# Substitutions in a nanobody designed against KDC12_13920

The target is the nucleoid-associated protein KDC12_13920 from Flavobacteriales.

Target sequence: MFGKNMMGKLQEMQKQIEETKARLNNVTVYGEAEGIRVTVNGNRRLTDISIPETITDREDIQDLVLTAANRALEQADRINEAEMANSARGIMPNFPGFGQ

Starting nanobody, numbered sequentially like the target: QVQLQESGGGLVQAGGSLRLSCAASGSISNVVLYGWYRQAPGKLRELVAAIFSNGKTDYADSVKGRFTISRDNAKNTVYLQMNSLKAEDTAVYYCNALTRRGGRFDVYWGQGTQVTVSS

Folding the sequences together gives this model.
Amino acid sequence: MFGKNMMGKLQEMQKQIEETKARLNNVTVYGEAEGIRVTVNGNRRLTDISIPETITDREDIQDLVLTAANRALEQADRINEAEMANSARGIMPNFPGFGQ
Amino acid sequence: QVQLQESGGGLVQAGGSLRLSCAASGSISNVVLYGWYRQAPGKLRELVAAIFSNGKTDYADSVKGRFTISRDNAKNTVYLQMNSLKAEDTAVYYCNALTRRGGRFDVYWGQGTQVTVSS
């Protein structure tokens, strides 16, 4: 029904998705475990690991970094999905293959 | 995670035809649409043809009736058949793909292929 200028809408949606992905590189989230902090950006790239000097046991460090990293990635996933849904708003449910 | 490579560009006389190809590889099951964009010197990039995962197609008014987008699923290749070419069709043509995995959307681009239409 609103097929007039649908190509323009598709083009704008793709532009918004690309711009959102670029912006998400500058979004920072973190996960923590017992003072260890892992930092990731909105596109799920790890950018920092902070280990306090008080934690020295090698196995503790390994376990806590894994826990903190997974927590950070869960936060990054939530933010990425929310921002991408906003970018796709207005076109998504009516196009084949978008699954909504 | 989707790789796209265009081919088939070149020099053609006005009124002639060319067929562009775009070979797709990688996580292509997630592609919800392929598109052909073009960019002429000094102009903004424009979407001229799109094909959705269900096979539906759409075209910019400037190319309707002259261009046909199609897909060969066995070869994972998308085509743009360009007939009745005009000087204003001269541009770099880019294949692109939009993918979706749940709430994740990504856009991928090929390198582009030059089409030059001489009078």

All structures and outcomes here come from prediction, not from measurement.

## Trial 1: Asn54 to Met, Asn96 to Gln, Gly103 to Glu, Arg104 to Trp

The binder bearing these substitutions is predicted to bind far worse than the template (the best design so far, here the starting nanobody). Originally, binder Asn54 rests on target Pro96, binder Asn96 hydrogen-bonds to target Gln14, and binder Arg104 sits near the like-charged target Arg44. The variant has no reliable pose, so the cause cannot be traced.

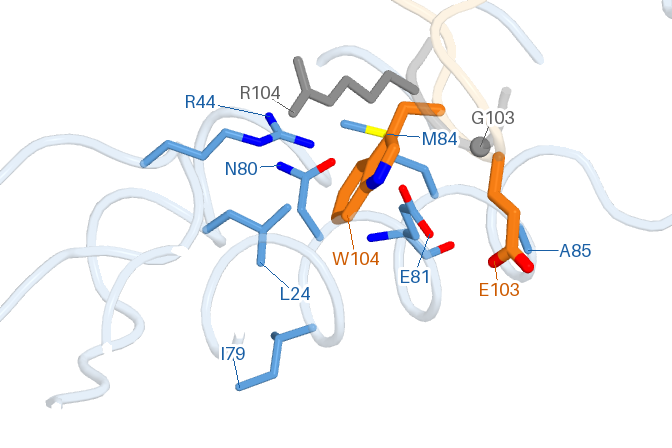
Arg104 to Trp and Gly103 to Glu, overlaid on the earlier pose near target Arg44, Glu81 and Met84, with old side chains gray, new ones orange and target residues blue. These views use one predicted model apiece and draw its polar contacts as dashes; the text goes by what most predictions agree on, which may be fewer bonds.

## Trial 2: Asp58 to Glu, Arg100 to Asn

This pair is predicted to be roughly neutral for binding, and the template stays. In CDR2, Glu58 keeps the contact with target Met6 but loses Met7. In CDR3, the shorter Asn100 gives up the arginine's hydrogen bond to the backbone of target Phe98, which therefore seems dispensable.

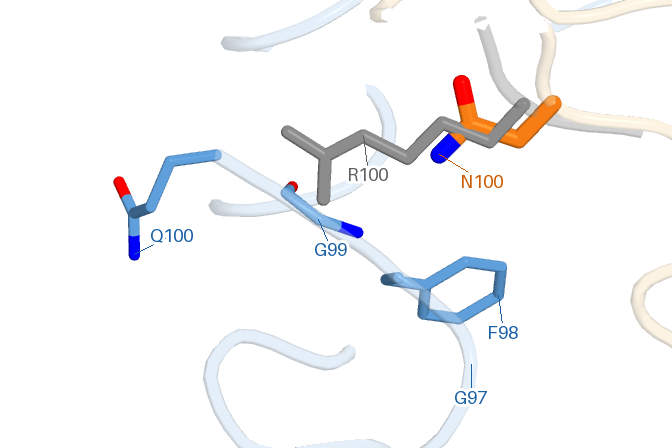
Arg100 to Asn beside target Gly97, Phe98 and Gln100.

## Trial 3: Arg104 to Phe, Phe105 to Trp

With these substitutions in place, modelled binding is about the same, and neither is kept. Binder Phe104 removes a positive charge beside target Arg44 and extends to Asp77 and Asn80. Binder Trp105 stays on target Ile17 and Met84, exchanging Ala88 and Met92 for Phe98. However, binder Arg101 now approaches target Arg44 and binder Arg100 loses its hydrogen bond, so gains and losses may cancel.

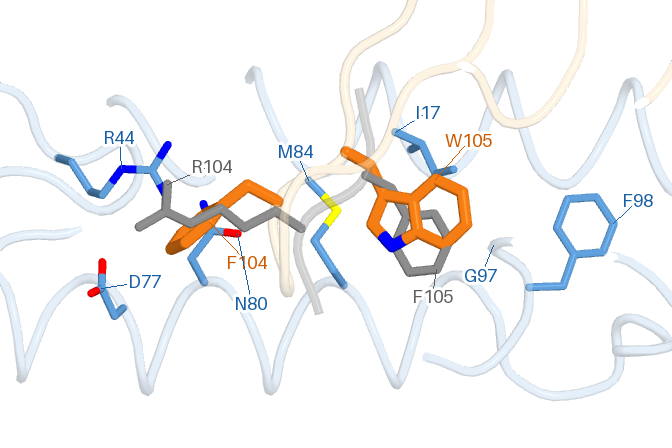
Arg104 to Phe and Phe105 to Trp among target Ile17, Arg44, Asn80 and Met84.

## Trial 4: Arg100 to Gln, Gly103 to Ile, Arg104 to Tyr, Asp106 to Pro

With these four, the binder is expected to hold the target far less firmly, and no dependable pose emerges. Binder Pro106 cannot form the aspartate's salt bridge to target Lys21. Adding proline while removing glycine could also restrict CDR3, although neither effect is isolated.

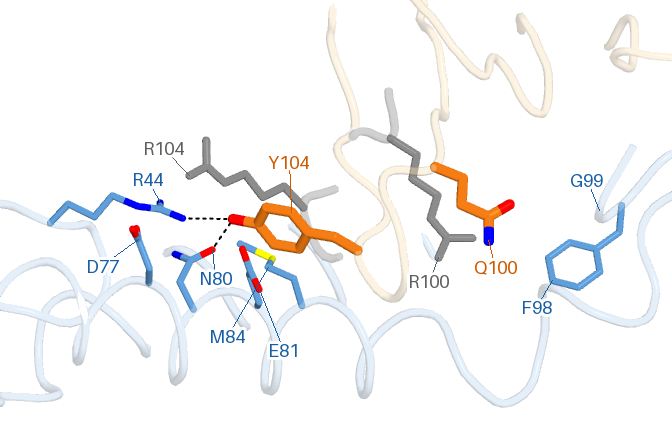
Arg104 to Tyr and Arg100 to Gln with target Arg44, Asp77, Asn80 and Phe98.

## Trial 5: Asp58 to Met, Arg100 to Trp, Arg104 to Tyr, Asp106 to Lys

Four changes are made to the binder, and the computed outcome is a steep decline. Binder Lys106 puts a positive charge where aspartate paired with target Lys21, a plausible source of repulsion. Without a credible pose, the other substitutions cannot be judged.

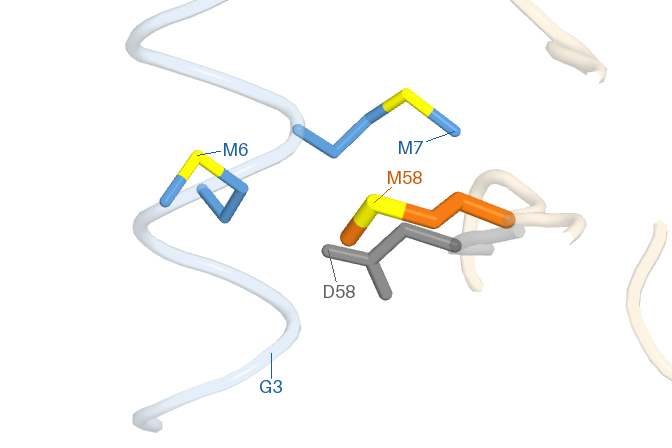
Asp58 to Met near target Gly3, Met6 and Met7.

## Trial 6: Ile28 to Thr, Asp58 to Met, Arg100 to Asn, Arg104 to Phe

This variant is a stronger predicted binder and becomes the template, carrying all four substitutions forward. Binder Met58 lies against target Phe2, Met6 and Met7, a nonpolar patch that should suit it better than aspartate. Binder Asn100 hydrogen-bonds to the backbone of target Gly97 instead of Phe98. Binder Phe104 contacts target Asn43, Arg44 and Asn80 without the arginine's opposing charge. In CDR1, position 28 makes no lasting contact before or after. The credit belongs to the set, especially as Asn100 and Phe104 each appeared in a neutral trial.

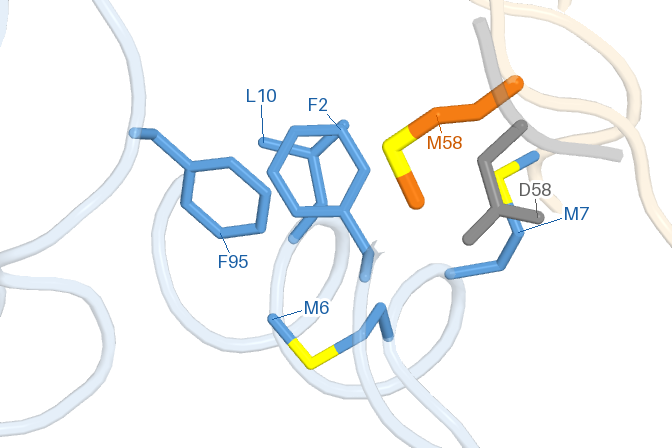
Asp58 to Met beside target Phe2, Met6 and Met7.

## Trial 7: Gly103 to Ser, Asp106 to Glu

The binder bearing this pair is predicted to bind worse than the template. Binder Glu106 preserves the charge but loses the salt bridge to target Lys21, suggesting that side-chain length matters. Binder Ser103 also loses the backbone hydrogen bond that glycine makes to target Arg89 in the template, so either change could be responsible.

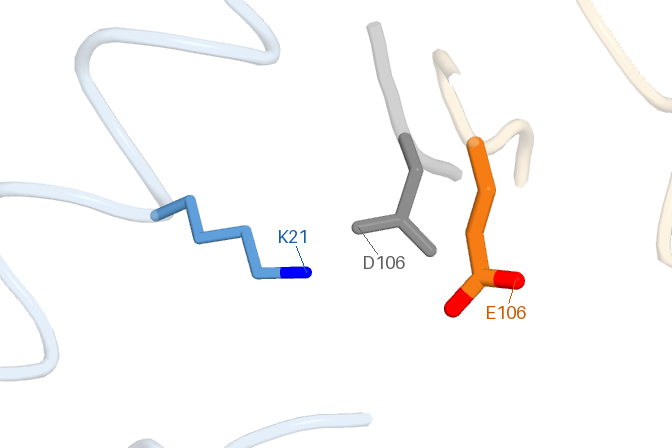
Asp106 to Glu with target Lys21.

## Trial 8: Phe52 to Asp, Met58 to Leu, Tyr59 to Glu, Leu98 to His

These substitutions are predicted to be highly detrimental to binding, and the variant cannot be placed with confidence. In the template, binder Phe52 meets target Phe95 and Pro96, while binder Leu98 meets target Ile17 and Phe98. Aspartate and histidine probably suit these hydrophobic partners poorly, though the changes at 58 and 59 may contribute.

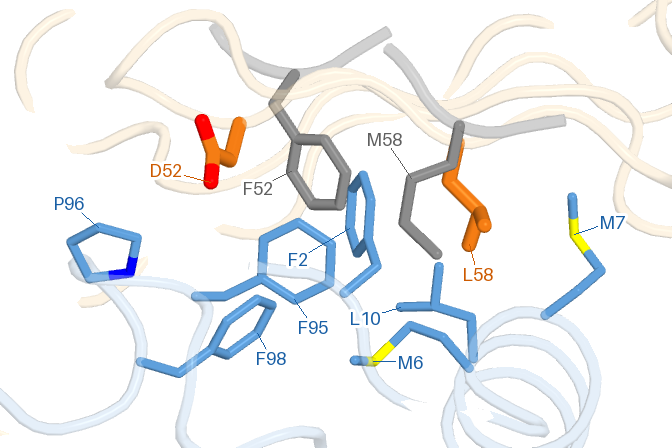
Met58 to Leu and Phe52 to Asp near target Met6, Met7, Phe95 and Pro96.

## Trial 9: Val32 to Ile, Met58 to Glu, Asn100 to Lys, Gly102 to Arg

With these four in place, modelled binding is weaker. Binder Glu58 retains target Met6 and Met7 but loses Phe2, and brings charge back to that nonpolar patch. Binder Ile32 loses target Gly97, while binder Lys100 shifts the hydrogen bond to the backbone of target Phe98. Binder Arg102 finds no steady partner. Several modest losses may add up.

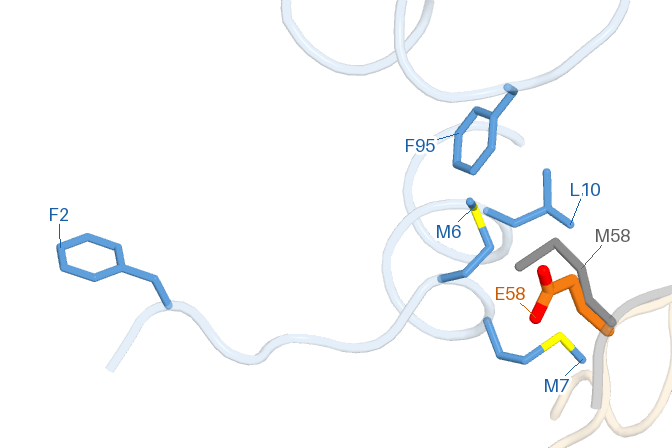
Met58 to Glu beside target Phe2, Met6 and Met7.

## Trial 10: Asn96 to Ser, Gly103 to Ser, Asp106 to Glu, Val107 to Ser

With this set, the binder is expected to hold the target less firmly. Binder Ser107 forms hydrogen bonds to target Glu18 and Lys21, where valine rested on Ile17 and Glu18. These apparently fail to offset the losses: binder Ser96 and framework Tyr37 no longer bond to target Gln14, and binder Ser103 and Glu106 again lose target Arg89 and Lys21, respectively.

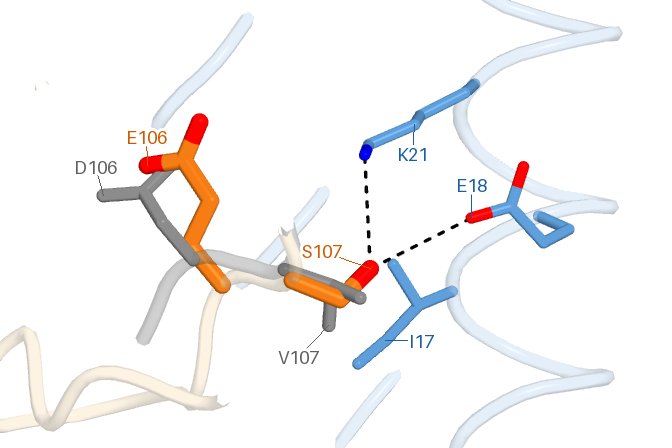
Val107 to Ser and Asp106 to Glu near target Ile17, Glu18 and Lys21, with the old binder overlaid on the new pose.

## Trial 11: Phe52 to Trp, Leu98 to Phe

Two binder side chains are enlarged, and the computed outcome is a decline. Binder Trp52 contacts the same target Phe95 and Pro96 as before. Binder Phe98 trades target Ile17 and Phe98 for Met13 and Phe95. Binder Arg101 also approaches target Arg44, so the added bulk may displace CDR3 unfavorably.

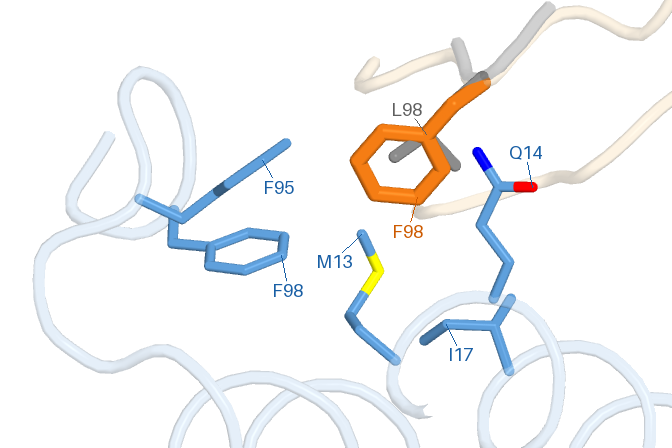
Leu98 to Phe among target Met13, Ile17, Phe95 and Phe98.

## Trial 12: Phe52 to Tyr, Phe104 to Lys, Phe105 to Leu, Asp106 to Val

This variant is a far weaker predicted binder than the template. Binder Lys104 restores a positive charge beside target Arg44 and loses Asn43 and Asn80, while binder Val106 abolishes the salt bridge to target Lys21. These electrostatic changes are plausible causes. Binder Tyr52 also loses target Pro96, whereas binder Leu105 keeps target Ile17 and Phe98.

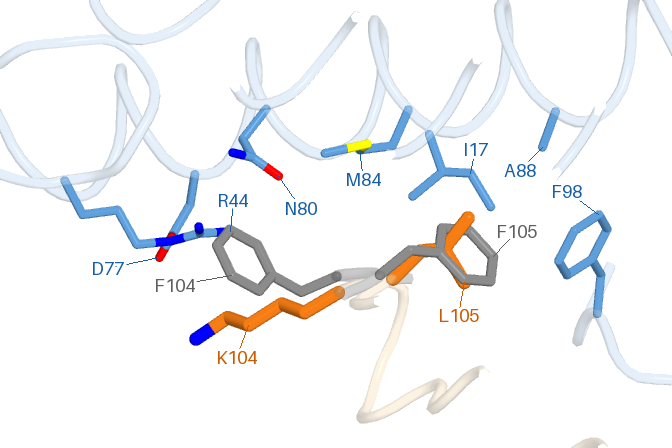
Phe104 to Lys and Phe105 to Leu near target Ile17, Arg44, Asn80 and Phe98.

## Trial 13: Val32 to Tyr, Phe52 to Ile, Tyr59 to Phe, Phe105 to Glu

The binder bearing these substitutions is predicted to bind worse. Binder Tyr32 spreads across target Phe95 to Phe98 and hydrogen-bonds to the Pro96 backbone, but binder Ile52 loses that proline. Binder position 59 still only grazes target Met7. Binder Glu105 gains a salt bridge to target Arg89, yet holds its charge against hydrophobic Ile17 and Phe98, which may cost more than the bridge returns.

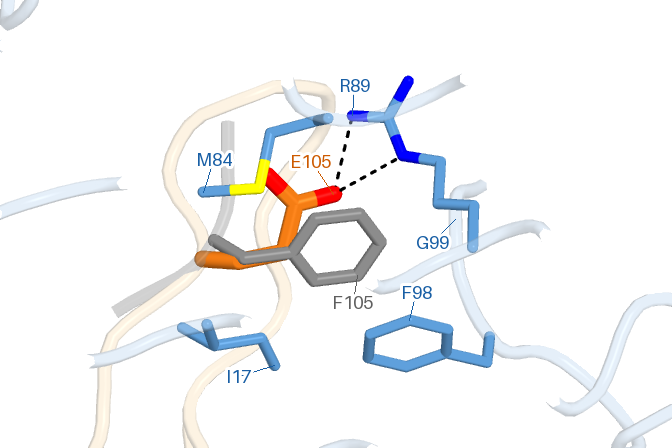
Phe105 to Glu among target Ile17, Arg89 and Phe98.

## Trial 14: Phe104 to Tyr, Phe105 to Met

This pair is predicted to be beneficial for binding, and both enter the template. Binder Tyr104 keeps target Asn43, Arg44 and Asn80, and adds hydrogen bonds to Asp77 and to the backbone of Ala76 and Asp77, presumably through its hydroxyl. Flexible binder Met105 keeps target Ile17 and Phe98 and adds Met84. Neither is tested alone. Tyr104 also appeared in trials 4 and 5, so its value evidently depends on the accompanying residues.

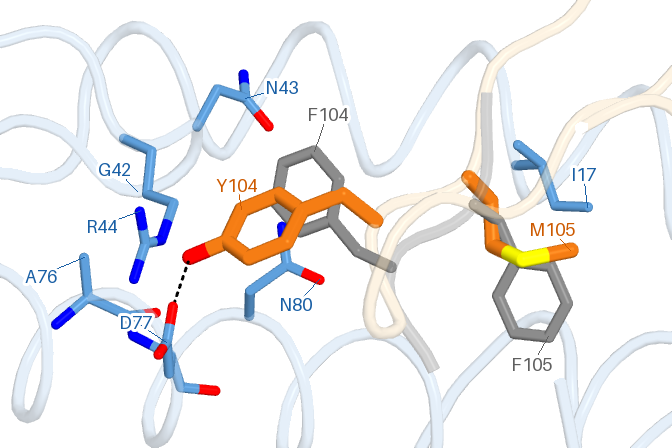
Phe104 to Tyr and Phe105 to Met with target Ile17, Arg44, Ala76, Asp77 and Asn80.

## Trial 15: Tyr59 to Met, Asn96 to Val, Gly102 to Ala, Met105 to Arg

With these four in place, modelled binding is much weaker, and the pose is uncertain. Binder Val96 cannot reproduce the side-chain hydrogen bond to target Gln14. Binder Arg105 would bring charge to target Ile17, Met84 and Phe98. Both are likelier causes than binder positions 59 and 102, which had little or no contact.

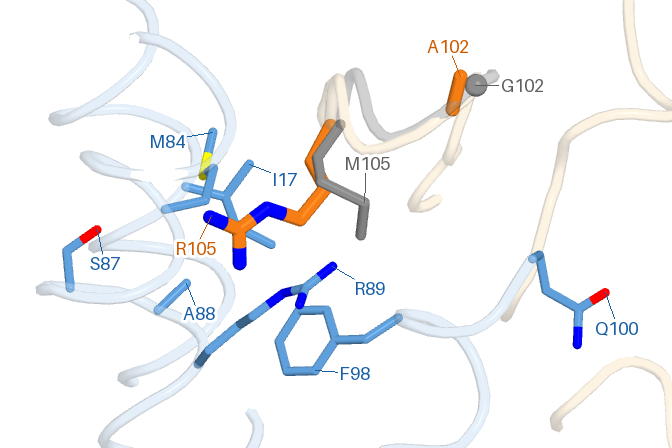
Met105 to Arg and Gly102 to Ala, overlaid on the earlier pose near target Ile17, Met84, Arg89 and Phe98.

## Trial 16: Leu98 to Phe, Met105 to Leu

With this pair, the binder is expected to hold the target less firmly. Binder Leu105 keeps the methionine's partners, and binder Phe98 adds target Met13 and Phe98 to Ile17 and Phe95. However, binder Tyr104 loses its bonds to the target backbone and binder Phe52 loses target Pro96. The extra packing may come at the expense of fit elsewhere.

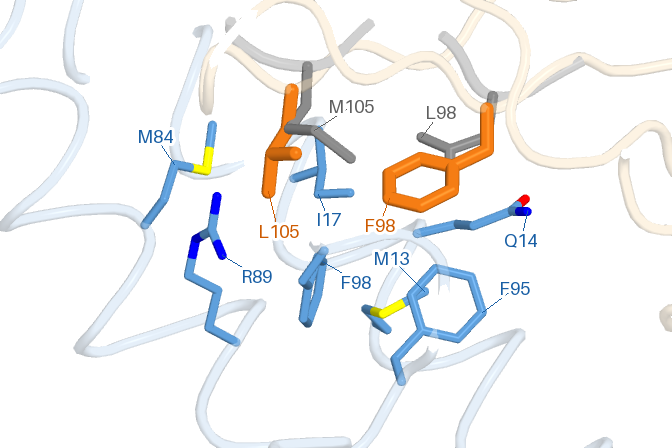
Leu98 to Phe and Met105 to Leu among target Met13, Ile17, Met84 and Phe98.

## The resulting design and the target's preferences

The best design comes from trial 14 and carries Ile28 to Thr, Asp58 to Met, Arg100 to Asn, Arg104 to Tyr and Phe105 to Met. It is predicted to bind far better than the starting nanobody, with moderate confidence in the modelled interface.

Final sequence: QVQLQESGGGLVQAGGSLRLSCAASGSTSNVVLYGWYRQAPGKLRELVAAIFSNGKTMYADSVKGRFTISRDNAKNTVYLQMNSLKAEDTAVYYCNALTNRGGYMDVYWGQGTQVTVSS

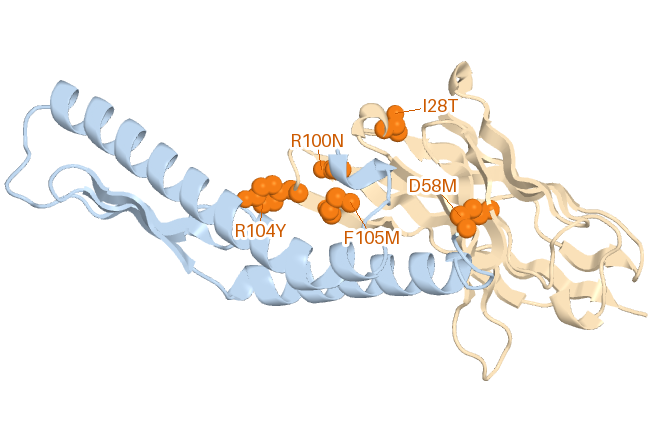
The final complex, with the target pale blue, the binder pale orange and side chains that differ from the start as orange spheres.

The predictions favor hydrophobic side chains of suitable size on the target's nonpolar surfaces: binder Met58 on target Met6 and Met7, binder Phe52 on target Leu10, Phe95 and Pro96, binder Leu98 on target Ile17 and Phe95, and binder Met105 on target Ile17, Met84 and Phe98. The binder's framework residues Tyr37, Arg45, Leu47 and Trp109, never varied, support these along the target helix from Met7 to Glu18.

The favored polar contacts are binder Asp106 with target Lys21, binder Asn96 with target Gln14, binder Asn100 with the target Gly97 backbone, and binder Tyr104, an uncharged aromatic hydrogen-bond donor, with target Ala76 and Asp77.

Because substitutions are always grouped, each preference is an inference. The predictions argue against positive charge at binder position 104 near target Arg44, either charge at 105, and larger rings at 52 or 98. They also favor keeping binder Asn96, Gly103 and Asp106, since every variant replacing one of them is computed to bind worse.